Sequence changes in a 64-residue minibinder against a phosphohexomutase C-terminal domain

The target was a fungal protein annotated as an alpha-D-phosphohexomutase C-terminal domain-containing protein; the sequence used may be one domain of it. The binder was a minibinder of 64 residues, built from three helices and a short C-terminal tail.

Target sequence: MSLRAVLADFYAQYGRHYFARYDYEDVSSDGAKGMMAELRANLPAAGSLVLGNADMVVQESGDFSYTDPVDGSFTSGQGLYVRLENGSRFVFRLSGTGSQGATIRLYAEQYHATQVDLDPQQALGPLLQAALAVAKLQEYTGRDAPTVIT
Starting design: SFEIQLSLTRKILELFKHPTDEKAMIQAQKYLKELKKYVTEEQDVPKELQKTINFNLFFIRAKF

A model of the two together, with the target as the first chain:
Amino acid sequence: MSLRAVLADFYAQYGRHYFARYDYEDVSSDGAKGMMAELRANLPAAGSLVLGNADMVVQESGDFSYTDPVDGSFTSGQGLYVRLENGSRFVFRLSGTGSQGATIRLYAEQYHATQVDLDPQQALGPLLQAALAVAKLQEYTGRDAPTVIT
Amino acid sequence: SFEIQLSLTRKILELFKHPTDEKAMIQAQKYLKELKKYVTEEQDVPKELQKTINFNLFFIRAKF
Repeated sequence: MSLRAVLADFYAQYGRHYFARYDYEDVSSDGAKGMMAELRANLPAAGSLVLGNADMVVQESGDFSYTDPVDGSFTSGQGLYVRLENGSRFVFRLSGTGSQGATIRLYAEQYHATQVDLDPQQALGPLLQAALAVAKLQEYTGRDAPTVIT
Repeated sequence: SFEIQLSLTRKILELFKHPTDEKAMIQAQKYLKELKKYVTEEQDVPKELQKTINFNLFFIRAKF
């Protein structure tokens, strides 16, 4: 049995998470830091609607940290996230902020219990566009498209 | 190595039946890290599997 067949069988029984990442490479470090600072200060509150969209009810938002379950090490500031009641989540991370350039990474996930054969980019398109608007990414970076889509 | 990848994948999926079980997800993370080592060291692994492993490692990390 192939790995593809094993995954397809699992998805049919338990649903599927779809994933995507947009990378915005070589953006202004000041622009990227400004975007993250404003997003952190104005994260959508639980129970609010993302951009007034009734399908995007916020369950939780914050700045996540990580405790390694094996060695107990703790790191903070791993990214700003918004989790929706519909099983969707987006996360903004900032990296590569050395001298002048930075990379902004937007991670997205969305769970579907029964629609397990979608194109991930089409399925996540609305979530990704909402995330970009919430963060005001174009305003802070001048970018209207990611450098890399994963 | 295909049999190792298949075995690890089956173990991970069994744990993913219980996504709210913290102990199950910690164990899944360990198996995903092991699977990632085999996938990274072998050139014939589909890129889609590599992406799926990396995304699952990221989003499990973001839960804790």

In the starting design, helix 1 of the binder lay along the target's N-terminal helix. Binder L6 and T9 met target L3, R10 met V6, L13 sat among V6, L7 and F10, and F16 and K17 reached F10 and Y14. Helix 3 covered the neighboring strands. There, binder F55, F58 and F59 lay over a surface that included target F19, R89, V91, R93 and Y107, while R61 and A62 touched Y66 and F64 in a target loop. Helix 2 contributed only I26, against P69.

Every structure and every effect on binding described here was computed by a prediction model, not measured; the outcomes are reasonable estimates at best. In each round, mutations were made in the working design, meaning the best design so far, and were kept only if the result was predicted to bind better.

1. The first round combined R to H at position 10 with F to L at position 55. On helix 1, R10 lay against target V6. On helix 3, F55 touched target F19, A20, R21, Y107 and T150. The pair was worth a look, because it was predicted to improve binding to the target by a large margin, and both mutations were carried forward. H10 stayed on V6, while L55 kept only F19 and Y107. The binder also shifted, bringing its F2 onto target M1 and S2. Contacts at the mutated positions did not grow, so they do not explain the gain, and neither mutation could be credited alone.

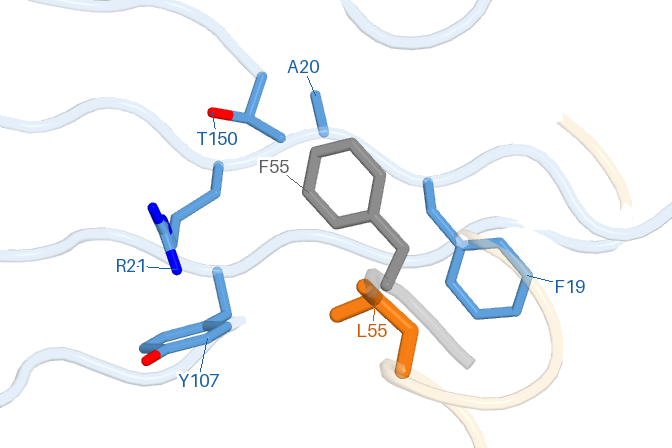
Close-up of F to L at position 55, with the old side chain in gray, the new one in orange and target residues F19, A20, R21, Y107 and T150 in blue. Here and below, any dashes link polar atoms that lie close in one sampled model; only those that persist from model to model count as bonds in the text.

2. The second round paired L to H at position 55 with A to M at position 62. L55 rested on target F19 and Y107, and A62, in the C-terminal tail, touched target F64. Binding was evaluated for the two together, which were predicted to help, and both entered the working design. H55 kept F19 and gained a hydrogen bond to target E109; M62 stayed on F64. A plausible reason is that histidine offered a polar partner to the acidic E109, though the larger nonpolar side chain at 62 may have contributed as much.

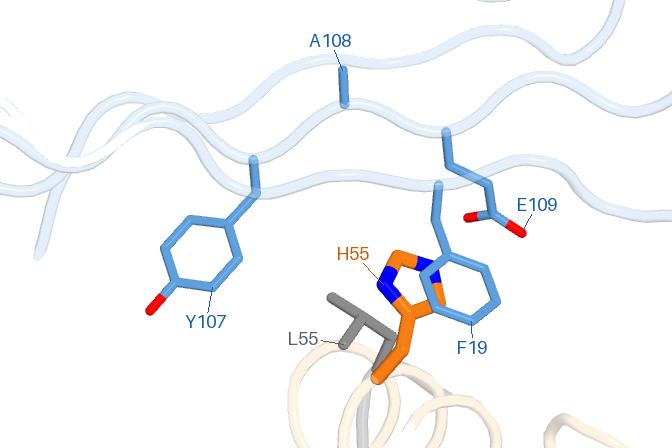
Close-up of L to H at position 55, with target residues F19, Y107, A108 and E109.

3. The third round tested Q to K at position 5, on helix 1, where Q5 lay against target L3. Here was the call for this mutation: predicted binding was down, by a large margin, and Q5 was retained. The model could not place the variant on the target with confidence. Lysine put a positive charge beside a nonpolar leucine, which probably suited that spot poorly, although one lost contact seems a small cause for so large a drop.

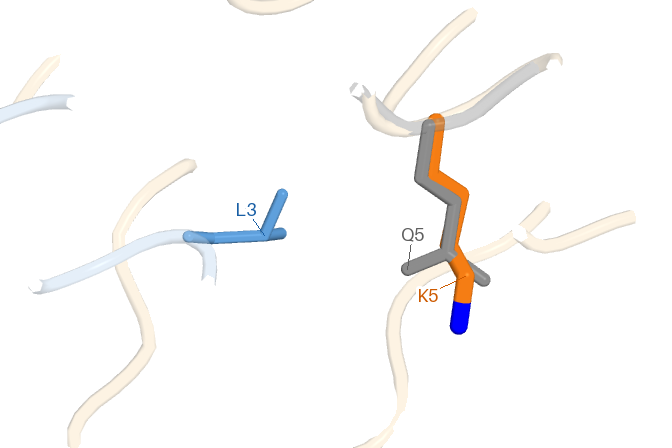
Close-up of Q to K at position 5, with the variant laid onto the earlier design's pose and target residue L3 shown.

4. The fourth round placed arginine at two positions: H to R at 55 and M to R at 62. H55 touched target F19 and hydrogen-bonded to E109, while M62 covered F64. The double mutation was worth a look, because it was predicted to impair binding severely; the working design stood. R55 kept F19 but lost E109, and R62 remained on F64 with its charge close to target R93. Repulsion between those like charges may have contributed, but the pose also shifted and the two mutations were not separated.

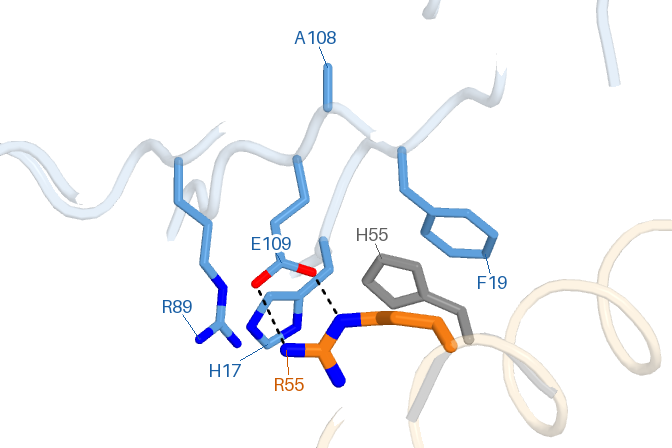
Close-up of H to R at position 55, with target residues H17, F19, R89, A108 and E109.

5. The fifth round changed the loop before helix 3, with V to E at position 39 and E to Y at position 42. V39 only grazed target L3. E42 lay against S2 and L3, and its side chain hydrogen-bonded to the backbone of L3 and R4. Binding was evaluated for this pair, which was predicted to hurt it badly, so neither mutation was kept. Neither new residue held a steady contact with the target. Loss of the E42 hydrogen bonds is a likely part of the cause, though V39E was not tested alone.

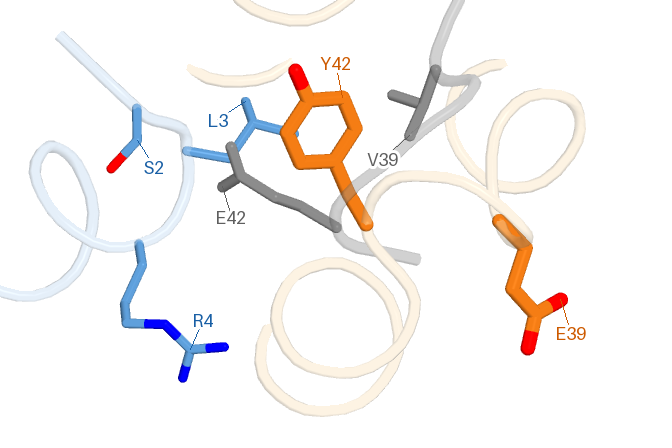
Close-up of E to Y at position 42 and V to E at position 39, with target residues S2, L3 and R4.

6. The sixth round made M to I at position 62 and K to H at position 63, both in the binder's tail. M62 covered target F64, and K63 paired backbone to backbone with target S65. Here was the call for the two: predicted binding was sharply down, and the working design was unchanged. The model gave no trustworthy placement for the variant. The contacts do not explain this, since isoleucine is also nonpolar and K63 had been held through its backbone.

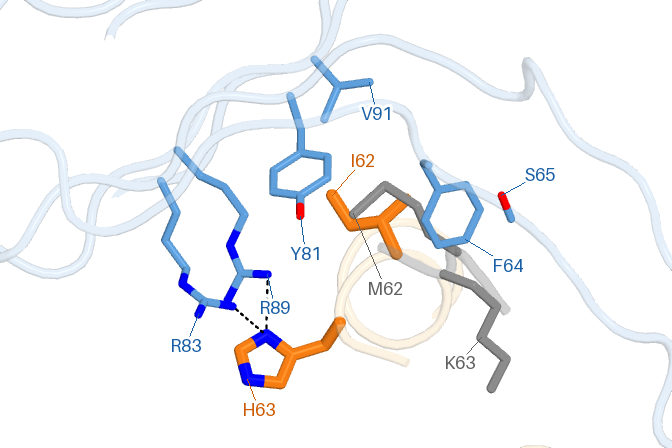
Close-up of M to I at position 62 and K to H at position 63, with target residues F64, S65, Y81, R83, R89 and V91.

7. The seventh round joined R to E at position 61 with K to Y at position 63. R61, near the end of helix 3, lay over target Y66 and P69; K63 again made the backbone pairing with S65. The pair was worth a look, because it was predicted to impair binding by a wide margin, and it was dropped. No reliable pose emerged. Reversing the charge at 61 may have mattered, but the change at 63 could equally be responsible.

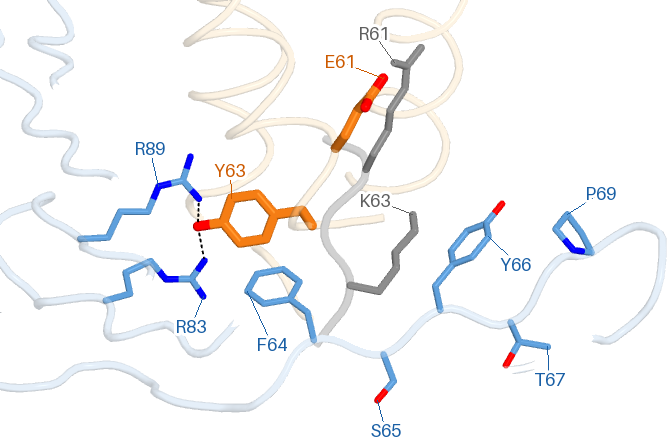
Close-up of K to Y at position 63 and R to E at position 61, with target residues F64, S65, Y66, T67, P69, R83 and R89.

8. The eighth round tested F to V at position 64, the binder's last residue. Binder F64 rested on the target's own F64 and on target Y81. Binding was evaluated for this single mutation, which was predicted to hurt it greatly, so the phenylalanine stayed. The variant could not be docked with confidence. Valine is smaller and has no ring, so it probably could not replace phenylalanine between two aromatic residues.

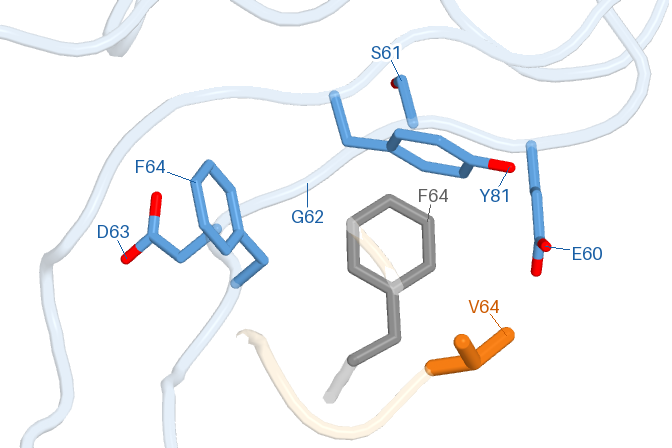
Close-up of F to V at position 64, with the variant laid onto the earlier design's pose and target residues E60, S61, G62, D63, F64 and Y81 shown.

9. The ninth round combined F to Y at position 2 with E to R at position 42. F2 sat against target M1, S2 and L3, and E42 kept its contacts with S2 and L3 and its hydrogen bonds to the backbone of L3 and R4. Here was the call for this pair: predicted binding was far down, and both mutations were rejected. The model was left unsure where the binder sat. Arginine at 42 reversed the charge near target R4, a possible cause, but the tyrosine at 2 was not tested separately.

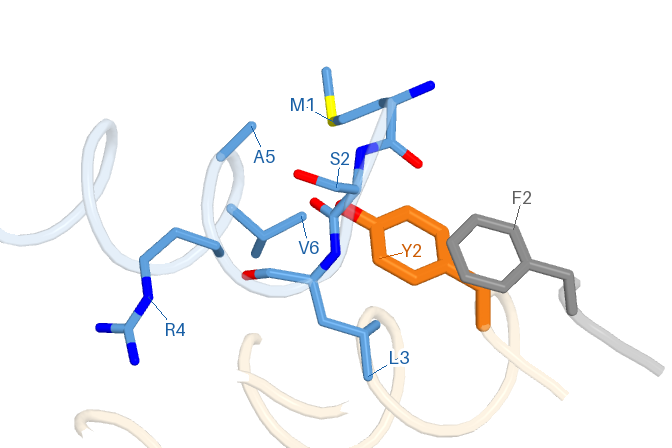
Close-up of F to Y at position 2, with the variant laid onto the earlier design's pose and target residues M1, S2, L3, R4, A5 and V6 shown.

10. The tenth round paired E to A at position 42 with F to M at position 59. E42 held the target's N-terminal residues as before, and F59, on helix 3, covered target R89, V91 and Y107. The pair was worth a look, because it was predicted to impair binding heavily; the working design was kept. Again no dependable pose was found. Alanine cannot make the side-chain hydrogen bonds of glutamate, and methionine lacks an aromatic ring; this round could not say which loss counted.

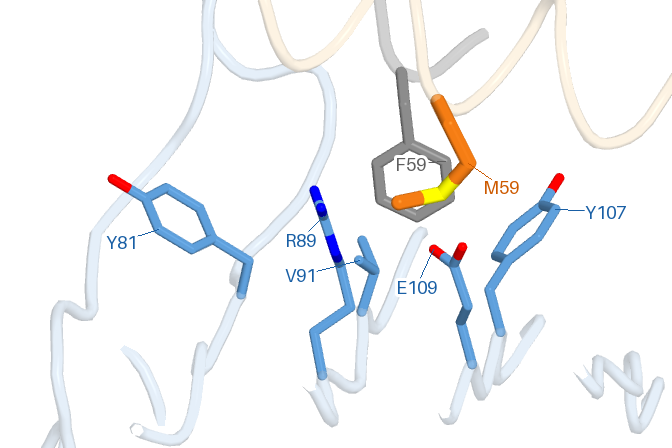
Close-up of F to M at position 59, with target residues Y81, R89, V91, Y107 and E109.

11. The eleventh round returned to position 63 with K to N alone. K63 still paired through its backbone with target S65. Binding was evaluated for this mutation, which was predicted to hurt it strongly, and lysine was retained. N63 held no steady contact, the pose shifted, and a salt bridge between binder E48 and target R4 was lost. The damage went with the loss of the backbone pairing, but why asparagine should disrupt it is not clear from the contacts.

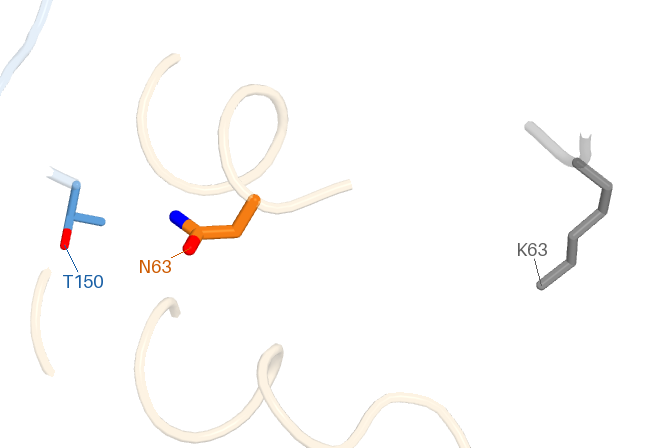
Close-up of K to N at position 63, with the old binder laid onto the new pose and target residue T150 shown.

12. The twelfth round made E to S at position 42 and F to Y at position 59. The old residues had the same contacts as in round 10: E42 with target S2, L3 and R4, and F59 with R89, V91 and Y107. Here was the call for the pair: predicted binding was steeply down, and neither mutation was kept. The variant had no confident placement. Serine is shorter than glutamate and uncharged, while tyrosine adds a polar group to a largely nonpolar contact; either could have contributed.

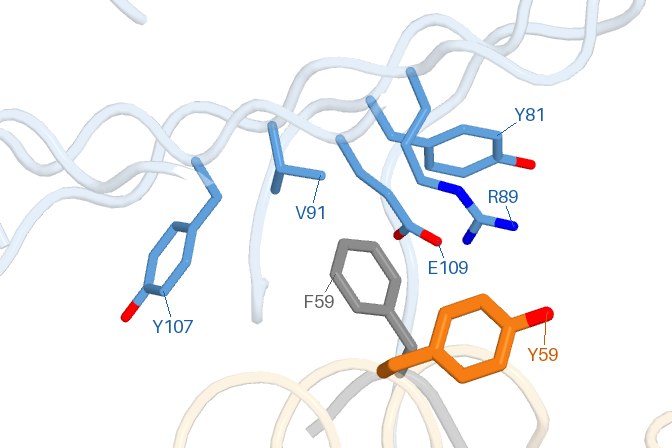
Close-up of F to Y at position 59, with target residues Y81, R89, V91, Y107 and E109.

13. The thirteenth round joined E to T at position 48 with K to S at position 63. E48, on helix 3, formed salt bridges with target R4 and R16, hydrogen-bonded to Y11 and touched L7. K63 made its backbone pairing with S65. The pair was worth a look, because it was predicted to leave binding about where it was; without a gain, it was not carried forward. T48 kept only L7, S63 preserved the backbone pairing, and binder E42 formed a salt bridge with R4. That new charge pairing may have offset part of the loss at 48.

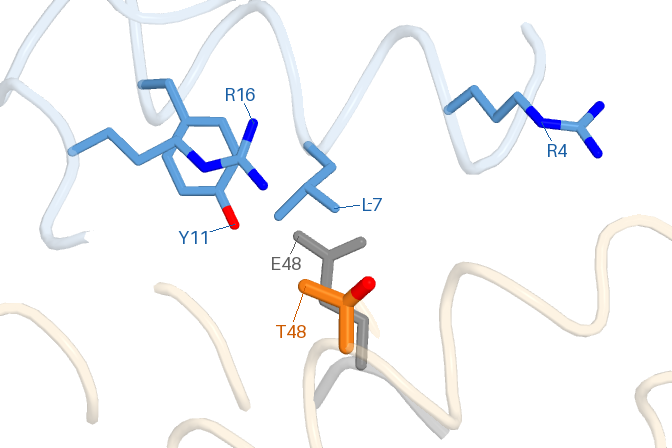
Close-up of E to T at position 48, with target residues R4, L7, Y11 and R16.

14. The fourteenth round combined H to G at position 10 with R to W at position 61. H10 touched target V6, and R61 lay over Y66 and P69. Binding was evaluated for the two, which were predicted to hurt it severely, so both were discarded. The model did not settle on a pose. Glycine has no side chain to cover V6, which may be part of the reason, but tryptophan's effect at 61 was not isolated.

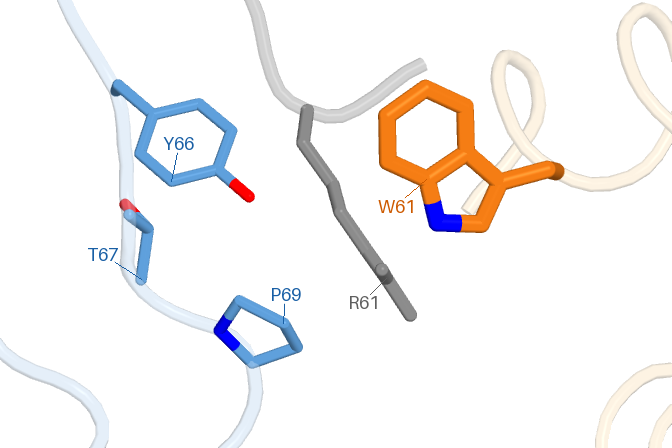
Close-up of R to W at position 61, with the variant laid onto the earlier design's pose and target residues Y66, T67 and P69 shown.

15. The fifteenth round tested H to F at position 55 alone. H55 touched target F19 and E109, with a hydrogen bond to the latter. Here was the call for this mutation: predicted binding was up, and F55 joined the working design. F55 gave up E109 but covered F19, A20, R21 and Y107, and the side chain of binder K51 now hydrogen-bonded to the backbone of F19. The broader nonpolar and aromatic contact probably outweighed the lost hydrogen bond.

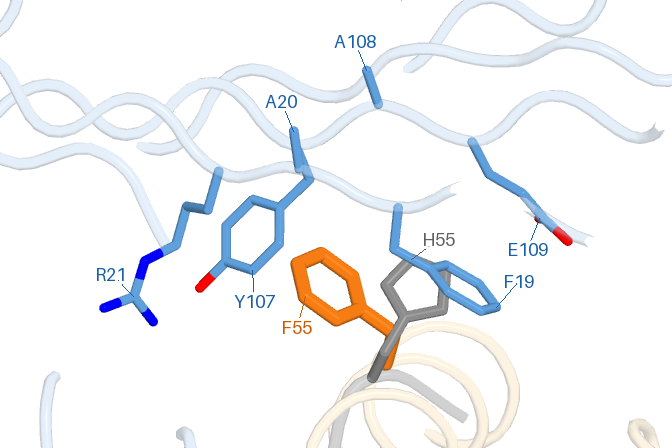
Close-up of H to F at position 55, with target residues F19, A20, R21, Y107, A108 and E109.

16. The sixteenth round tested F to M at position 59, this time alone. In the new working design, F59 lay against target F19, R89 and E109. The mutation was worth a look, because it was predicted to impair binding by a large margin, and F59 was kept. The variant found no confident pose. Methionine is nonpolar too, so the missing aromatic ring is the likelier cause. The result also suggests that this change could have accounted for much of the loss in round 10.

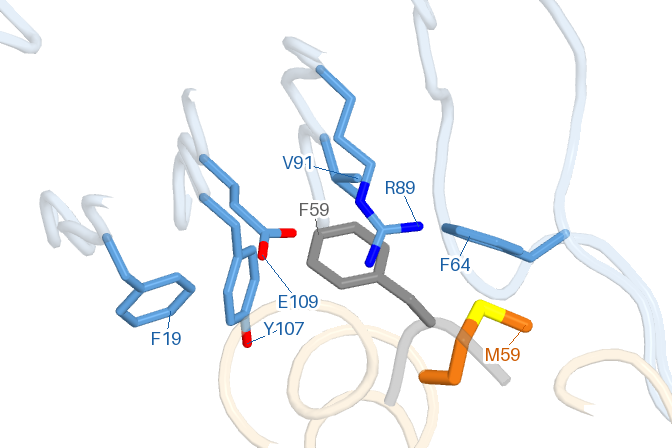
Close-up of F to M at position 59, with target residues F19, F64, R89, V91, Y107 and E109.

The best design overall was the one from round 15, predicted to bind far better than the starting design. Because position 55 had returned to phenylalanine, it differed from the start only by H10 and M62.

Final design: SFEIQLSLTHKILELFKHPTDEKAMIQAQKYLKELKKYVTEEQDVPKELQKTINFNLFFIRMKF

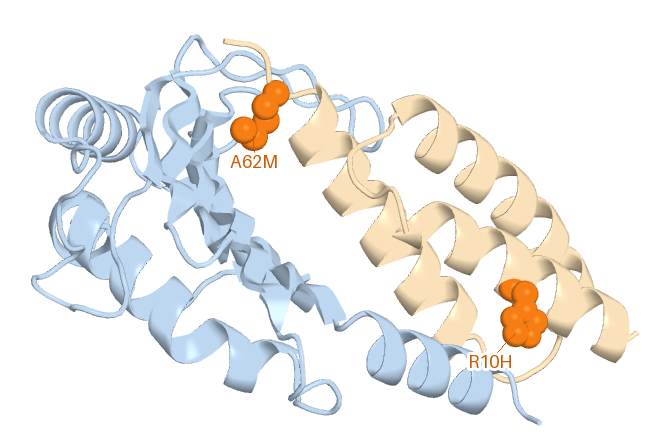
The whole final complex, with the target in pale blue, the binder in pale orange and the side chains that differ from the start as orange spheres.

What this target wants, according to the predictions, is a nonpolar, largely aromatic face on helix 3, flanked by well-placed polar residues. Position 59 favors phenylalanine: methionine failed alone, and tyrosine failed alongside another change. Position 55 also favors phenylalanine in the final setting, where it beat histidine; leucine and histidine there had each been part of an improving pair, so the preference may depend on the rest of the design. Arginine at 55 came only with a second arginine, and that pair did badly.

In the tail, the predictions favor phenylalanine at 64, against the target's F64 and Y81, and methionine at 62, although its replacements were never tested alone. Position 63 should preserve the backbone pairing with S65: serine did so, while asparagine did not.

Along the target's N-terminal helix, the predictions favor phenylalanine at 2, an uncharged residue at 5 and histidine at 10, with less certainty at 2 and 10, where the failed changes came in pairs. Glutamate at 42 is worth keeping, since every design that replaced it fared much worse, though always with a second change. Glutamate at 48 suits the arginines R4 and R16 but seems less strictly required. Arginine at 61 is the cautious choice, as both replacements failed in company. The changes to avoid most clearly are lysine at 5, valine at 64, asparagine at 63 and methionine at 59, each of which failed alone.